User: The target is an HTH cro/C1-type domain-containing protein from Streptomycetaceae.

Target sequence: MDDLSQLLQQTMRRRHLTPQAVADKTGIRTPRIRAFAEDGAEGPIRPTEEELSELAGALALPLQAVKAAARPKVTATAP

Starting nanobody, numbered sequentially: QVQLQESGGGLVQPGGSLRLSCAASGRTFNIFFMSWFRQAPGKEREFVAVALGGSGSTFYADSVQGRFTVSRDDAKNTVYLQMNSLKPEDTAVYYCAITRFYDGDSADHYWGQGTQVTVSS

This is the structural model for those sequences.
């Protein structure tokens, strides 16, 4: 689990937001929200810059913090 | 409302360390994000670090990753920023910020007055 998936899961759990509620706030389709929360920035579906901006608004975080969470991490070792 | 009090800033030589503190008081229930930002002269305020509630997850700007550590003491409603290996480019006013959520979707953001950090020989 990467930082983006942790950010989304923790925020959604704490704020009682379903993937549908996040989709409604951002205009991002619900299956994409679920994929971001499950797979994060390292998954086969990556958020666009516009989607990161919408997520920042919905999460009430500065865009820079969301971008930091979405960056690939060097520490992945396998494979 | 929430009041934020930063402390710990000062003058330090390159390579040195400082620890900033920010204590929240007032209506402090449901604080979720506790964050640090900084603003150097002539530049826009930029994100430094954030600590999420619950799990202790933290996120950092690339410019400080590996040198700065954010932490929080939820019993005291206090966030800390341990700054190591300081460089002249870290010179800035450092601001504490918190985000509090109401039931539903409403959020409040609060900012401190800032504390000066100067890294110079």

All structures and outcomes here are computed predictions, not laboratory measurements.

The first mutant changes the binder's Phe33 to Leu and Gly104 to Ala. Phe33 rests on target Leu61, while Gly104 has no stable contact. Is it predicted to out-bind the starting design?

Expert: Yes, and it becomes the baseline. Leu33 keeps the Leu61 contact. Ala104 packs against target Leu17, and its backbone hydrogen-bonds to target Arg15 and Lys25. Alanine may steady the CDR3 loop, though either substitution could be responsible.

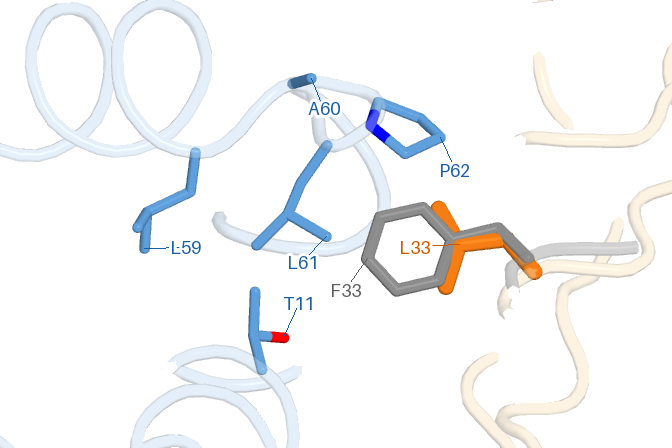
Phe33 to Leu near target Leu61 and Pro62, with the old side chain gray, the new one orange and target residues blue. Each close-up shows one of several predicted models, with close polar atoms joined by dashes; some don't hold up in repeat predictions, and the text doesn't count them.

User: Classify the predicted effect of Asn30 to Arg, Leu33 to Ser, Gly53 to Ser and Asp105 to Gly. In that order, the originals hydrogen-bond to target Arg14, pack on Leu61, graze Gln10 and form a salt bridge with Lys25.

Expert: Strongly detrimental. No reliable binding pose emerges. Losing both a hydrophobic contact and a charge pair may explain it, but no single substitution can be blamed.

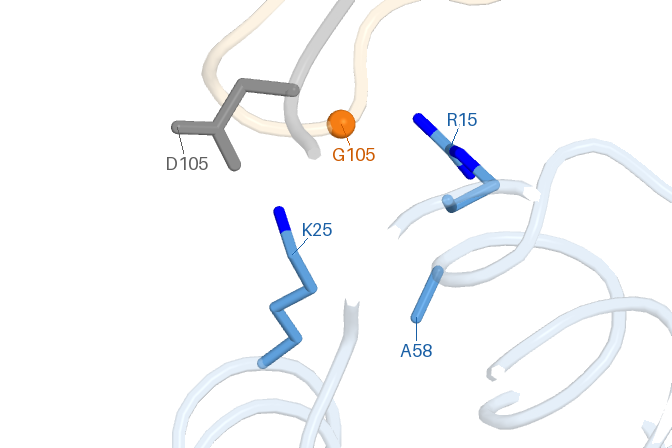
Asp105 to Gly, overlaid on the earlier design's pose, near target Arg15 and Lys25.

User: Ala107 only brushes target Ala60. Does Ala107 to Gln leave predicted binding better or worse?

Expert: Better, so it is carried forward. Gln107 packs on Ala60 and hydrogen-bonds to target Arg15, which also gains a bond from the binder's Asp103 backbone. The longer, polar side chain probably reaches a partner that alanine cannot.

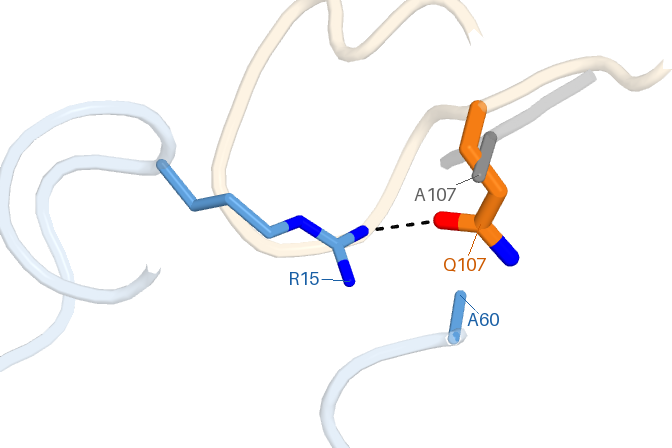
Ala107 to Gln beside target Arg15 and Ala60.

User: Take Ser55 to Arg, Phe59 to Gly, Thr99 to Arg and Phe101 to Ser. On the target, Ser55 hydrogen-bonds to Gln10, Phe59 covers Asp2, Asp3, Leu7 and Ala69, Thr99 grazes Ala60, and Phe101 lies against Arg14, Arg15 and Ala60. Can this mutant beat the baseline in the predictions?

Expert: No, it falls far short, with no dependable pose. Removing both aromatic rings likely strips away much of the packing, although the arginines may contribute.

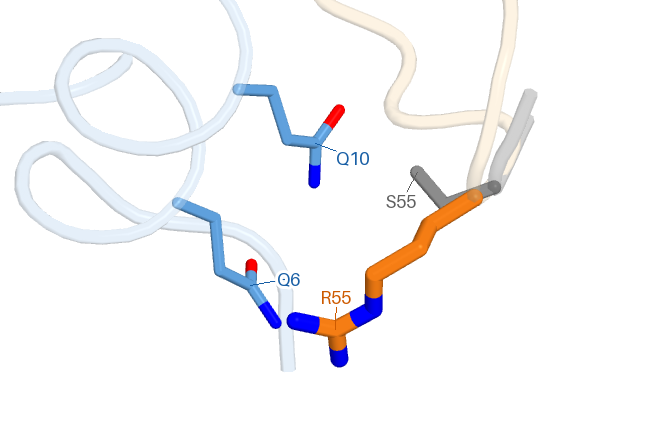
Ser55 to Arg, overlaid on the earlier design's pose, near target Gln6 and Gln10.

User: Ser57 touches target Asp2 and hydrogen-bonds to Gln10, and Phe59 covers the patch around target Leu7. Are Ser57 to Leu and Phe59 to Trp together predicted to be enhancing, neutral or detrimental?

Expert: Detrimental. Leu57 packs on target Gln6, and Trp59 reaches Ala68 but leaves Asp2. The binder's Ser55 and Thr58 also lose their hydrogen bonds. The added bulk may disturb this polar network.

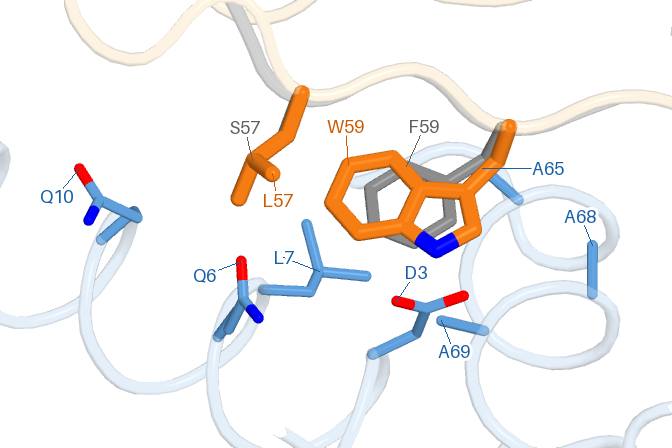
Phe59 to Trp and Ser57 to Leu near target Gln6, Leu7, Gln10 and Ala68.

User: Tell me how Leu33 to Ser with Ser55 to Ala changes expected binding. The originals pack on target Leu61 and hydrogen-bond to target Gln10, respectively.

Expert: It is much worse, and the binder has no convincing placement. Both mutants carrying Ser33 fare this way, suggesting that Leu61 needs a hydrophobic partner, though neither isolates that substitution.

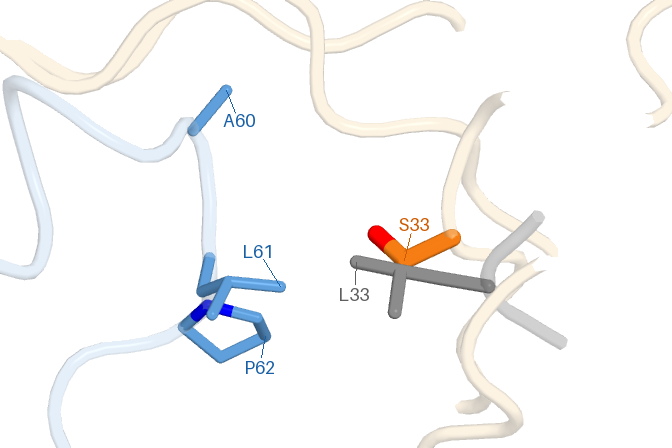
Leu33 to Ser near target Ala60, Leu61 and Pro62.

User: Phe101 packs on target Arg14, Arg15 and Ala60, and its backbone bonds to Arg14. Is Phe101 to Gln expected to out-bind the baseline?

Expert: No, it falls well behind. Gln101 retains only Arg15, and the binder's Phe32, Thr58 and Asp103 lose contacts too. A flat ring probably suits the arginine side chains and neighboring alanine better than a flexible amide does.

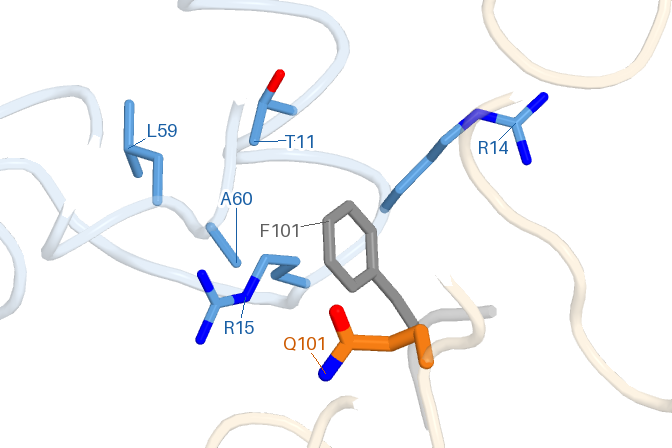
Phe101 to Gln near target Arg14, Arg15 and Ala60.

User: How would you classify the predicted effect of Leu33 to Val with Phe59 to Leu? The originals sit on target Leu61 and the Leu7 patch.

Expert: Detrimental. Val33 touches target Pro62 instead of Leu61, and Leu59 loses Asp2. The binder's Phe32, Leu52 and Ser55 let go of target Gln10, though Ser57 gains a backbone bond to it. The smaller side chains may fill these sites less well.

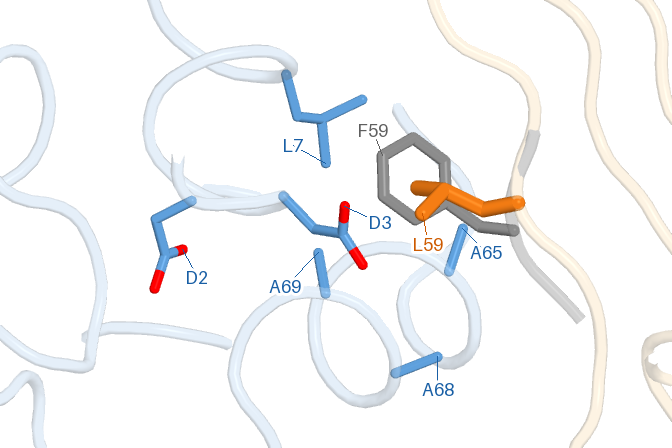
Phe59 to Leu near target Asp2, Leu7 and Ala69.

User: Ser106 makes only glancing contact with target Arg15. Is modelled binding better or worse with Ser106 to Ala?

Expert: Worse. Ala106 has no lasting contact, and the binder's Asp103 loses its backbone bond to Arg15. An effect on loop shape is possible, but the contacts give no clear explanation.

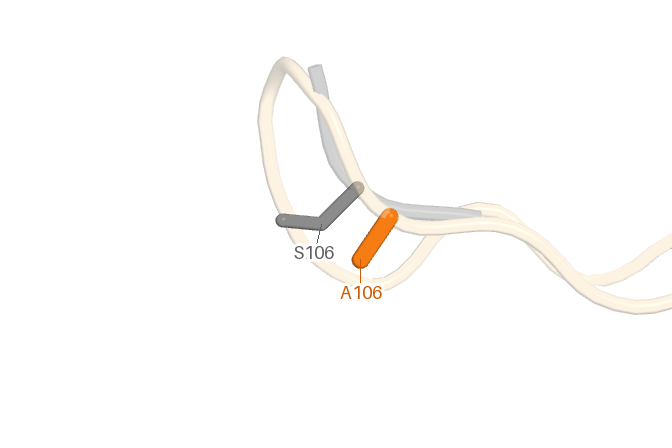
Ser106 to Ala, with no target residue close enough to draw.

User: Asp103 bonds to target Arg15 through its backbone, and His109 skims target Ala60. Can Asp103 to Gly with His109 to Gln bind more tightly in the predictions?

Expert: Yes, and this becomes the baseline. Gly103 keeps the bond, which needs no side chain, while Gln109 makes no consistent contact. The binder's Ala104 regains a backbone bond to target Lys25, and Asp62 stops packing on target Arg71. Glycine may help the loop settle, but the substitutions' effects cannot be separated.

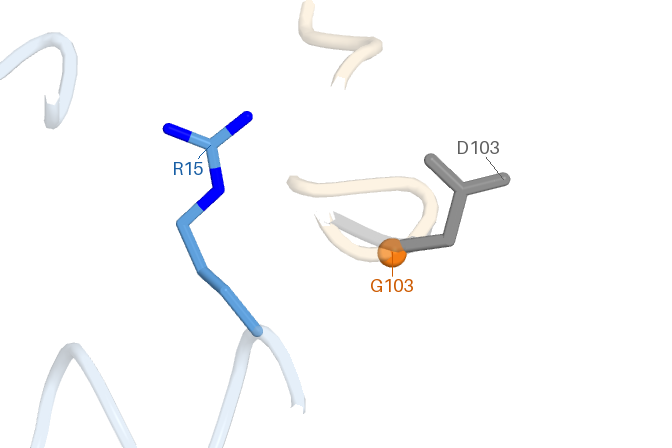
Asp103 to Gly beside target Arg15.

User: Classify the expected effect of Phe101 to Met with Ala104 to Val. Phe101 lies on target Arg14, Arg15 and Ala60, while Ala104 touches Leu17 and bonds to Arg15 and Lys25.

Expert: Strongly detrimental. Met101 loses Arg14, and Val104 keeps only a backbone bond to Arg15. Methionine may be a poor stand-in for a ring, and branched valine may crowd the loop.

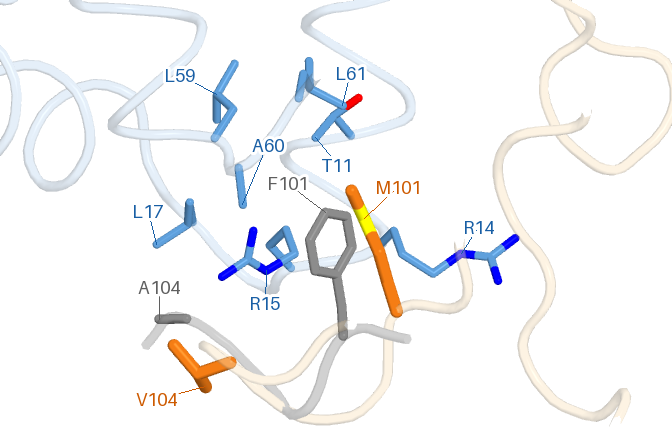
Phe101 to Met and Ala104 to Val near target Arg14, Arg15, Leu17 and Ala60.

User: Phe32 packs on target Gln10, Thr11 and Arg14, and Leu52 on Leu7 and Gln10. Do Phe32 to Tyr and Leu52 to Thr leave predicted binding better or worse?

Expert: Worse. Tyr32 hydrogen-bonds to Thr11 and Thr52 to Gln10, but position 52 no longer covers Leu7. The new polar contacts may not repay that lost hydrophobic packing.

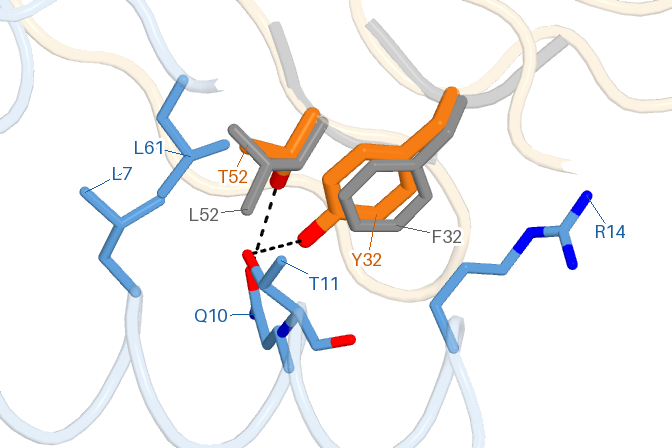
Phe32 to Tyr and Leu52 to Thr near target Leu7, Gln10 and Thr11.

User: Ser106 still just grazes target Arg15. Is Ser106 to Arg predicted to outdo the baseline?

Expert: No, it roughly ties, and the baseline stays. Arg106 bonds to Arg15 through its backbone, while the binder's Asn30 loses a hydrogen bond to target Arg14. These changes may offset each other.

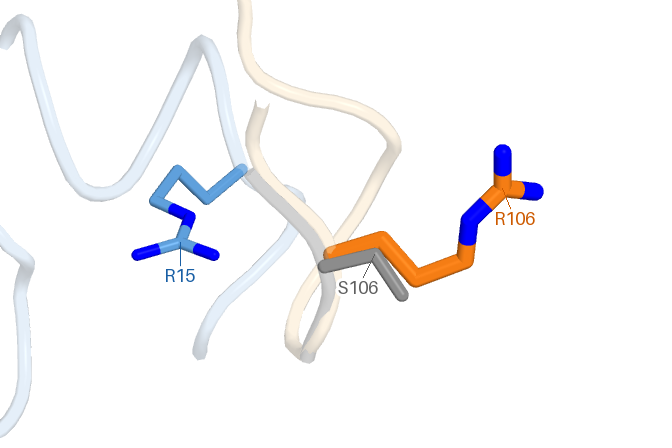
Ser106 to Arg beside target Arg15.

User: Leu52 sits against target Leu7 and Gln10. Is Leu52 to Tyr computed to be enhancing, neutral or detrimental?

Expert: Severely detrimental, with no trustworthy pose. There are no contacts to explain it, but tyrosine's hydroxyl may be hard to accommodate on this largely hydrophobic patch.

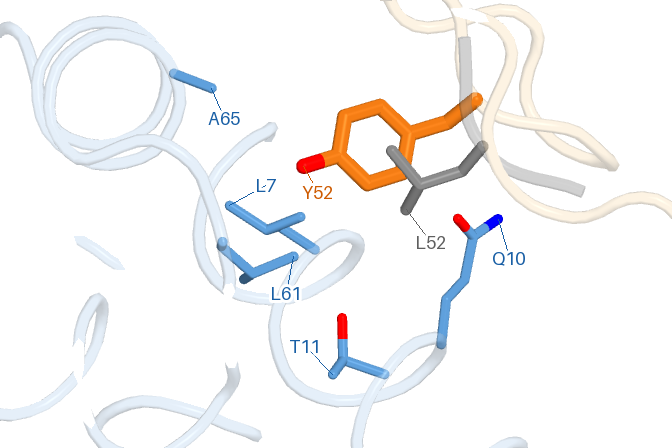
Leu52 to Tyr near target Leu7, Gln10 and Leu61.

User: Tell me whether Leu52 to Ile with Phe59 to Trp helps or hurts predicted binding. Both originals touch target Leu7, and Phe59 also meets Asp2, Asp3, Ala65 and Ala69.

Expert: It hurts greatly. Ile52 keeps Gln10 but loses Leu7. Trp59 adds target Gln6 and a bond to the Asp2 backbone, yet the binder's Phe101, Gly103 and Ala104 each lose a backbone bond. The altered shapes may shift the binder at CDR3's expense.

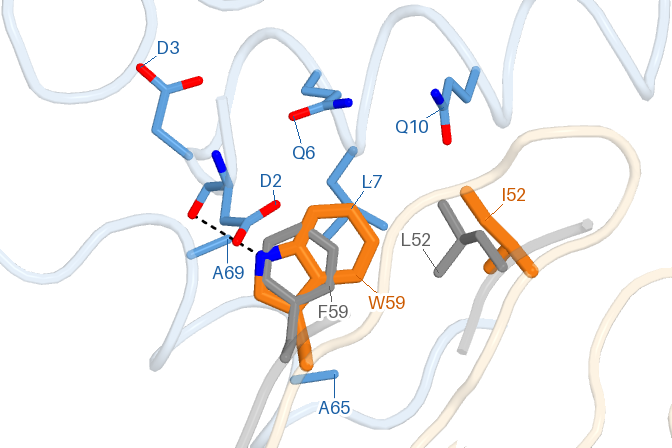
Phe59 to Trp and Leu52 to Ile near target Asp2, Gln6, Leu7 and Gln10.

User: Phe32 and Phe101 both pack on target Arg14 and its neighbors. Can Phe32 to Asp with Phe101 to Trp out-bind the baseline in the predictions?

Expert: No, they come out about level, so the baseline stands. Asp32 forms a salt bridge with Arg14. Trp101 packs on target Thr11, Arg14, Arg15 and Leu61 and bonds to the Leu59 backbone, while the binder's Asn30 and Ala104 each lose a hydrogen bond. Keeping an aromatic ring at 101 probably helps preserve the interface.

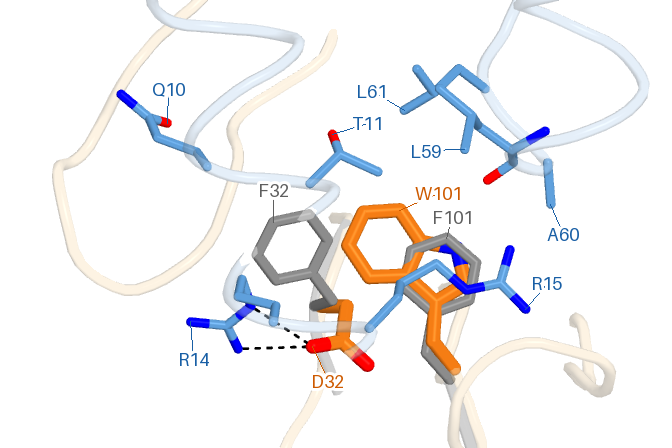
Phe101 to Trp and Phe32 to Asp near target Thr11, Arg14, Arg15 and Leu59.

User: Classify the predicted effect of Phe29 to Asp, Leu52 to Phe, Ser55 to Gly and Ser106 to Arg. Phe29 has no stable contact, Leu52 packs on target Leu7 and Gln10, Ser55 now only brushes Gln10, and Ser106 grazes Arg15.

Expert: Enhancing, and all are kept. Phe52 packs on Leu7, Arg106 bonds to Arg15 through its backbone, and Asp29 and Gly55 make no regular contact. The binder's Phe32 loses target Thr11. A ring without tyrosine's hydroxyl may suit Leu7, but the source of the gain is unresolved, and Arg106 alone only ties.

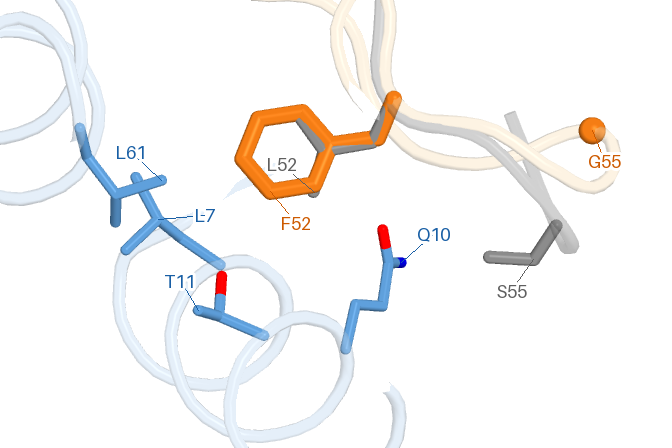
Leu52 to Phe and Ser55 to Gly near target Leu7 and Gln10.

User: Which design is best overall?

Expert: That last mutant, which has a confidently modelled interface and is predicted to bind far better than the starting nanobody.

Final sequence: QVQLQESGGGLVQPGGSLRLSCAASGRTDNIFLMSWFRQAPGKEREFVAVAFGGGGSTFYADSVQGRFTVSRDDAKNTVYLQMNSLKPEDTAVYYCAITRFYGADRQDQYWGQGTQVTVSS

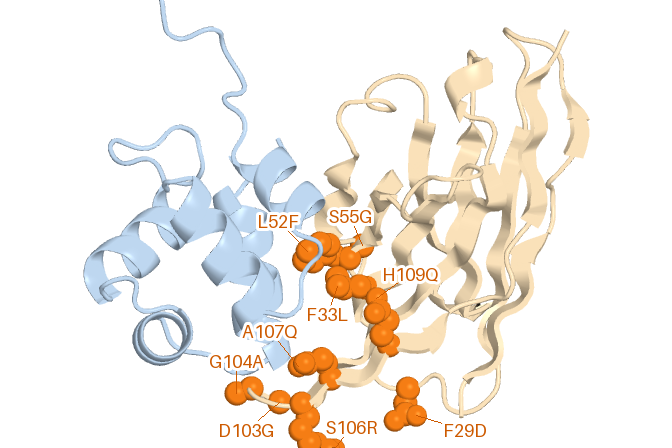
The final complex, with the target pale blue, the binder pale orange and side chains that differ from the start as orange spheres.

User: What does this target want from a binder?

Expert: The predictions favor hydrophobic cover on its helices: Leu33 on target Leu61, Phe or Leu at 52 on Leu7, and Phe59 across Leu7, Ala65 and Ala69. The binder's unvaried framework adds Phe47 around target Pro62 and a salt bridge from Asp62 to target Arg71.

They also favor an aromatic ring at binder position 101 against target Arg14 and Arg15. Small Gly103 and Ala104 offer backbone bonds to Arg15, Gln107 adds a polar side chain there, and acidic Asp105 pairs with target Lys25. In CDR2, small, polar Ser57 bonds to target Asp2 and Gln10.

The clearest substitutions to avoid are Gln101 and Tyr52, and less severely Ala106, each of which weakens predicted binding alone. Ser or Val at 33, Thr or Ile at 52, Met101, Val104 and the replacements for Phe59 also look unfavorable, though that evidence comes only from combined substitutions.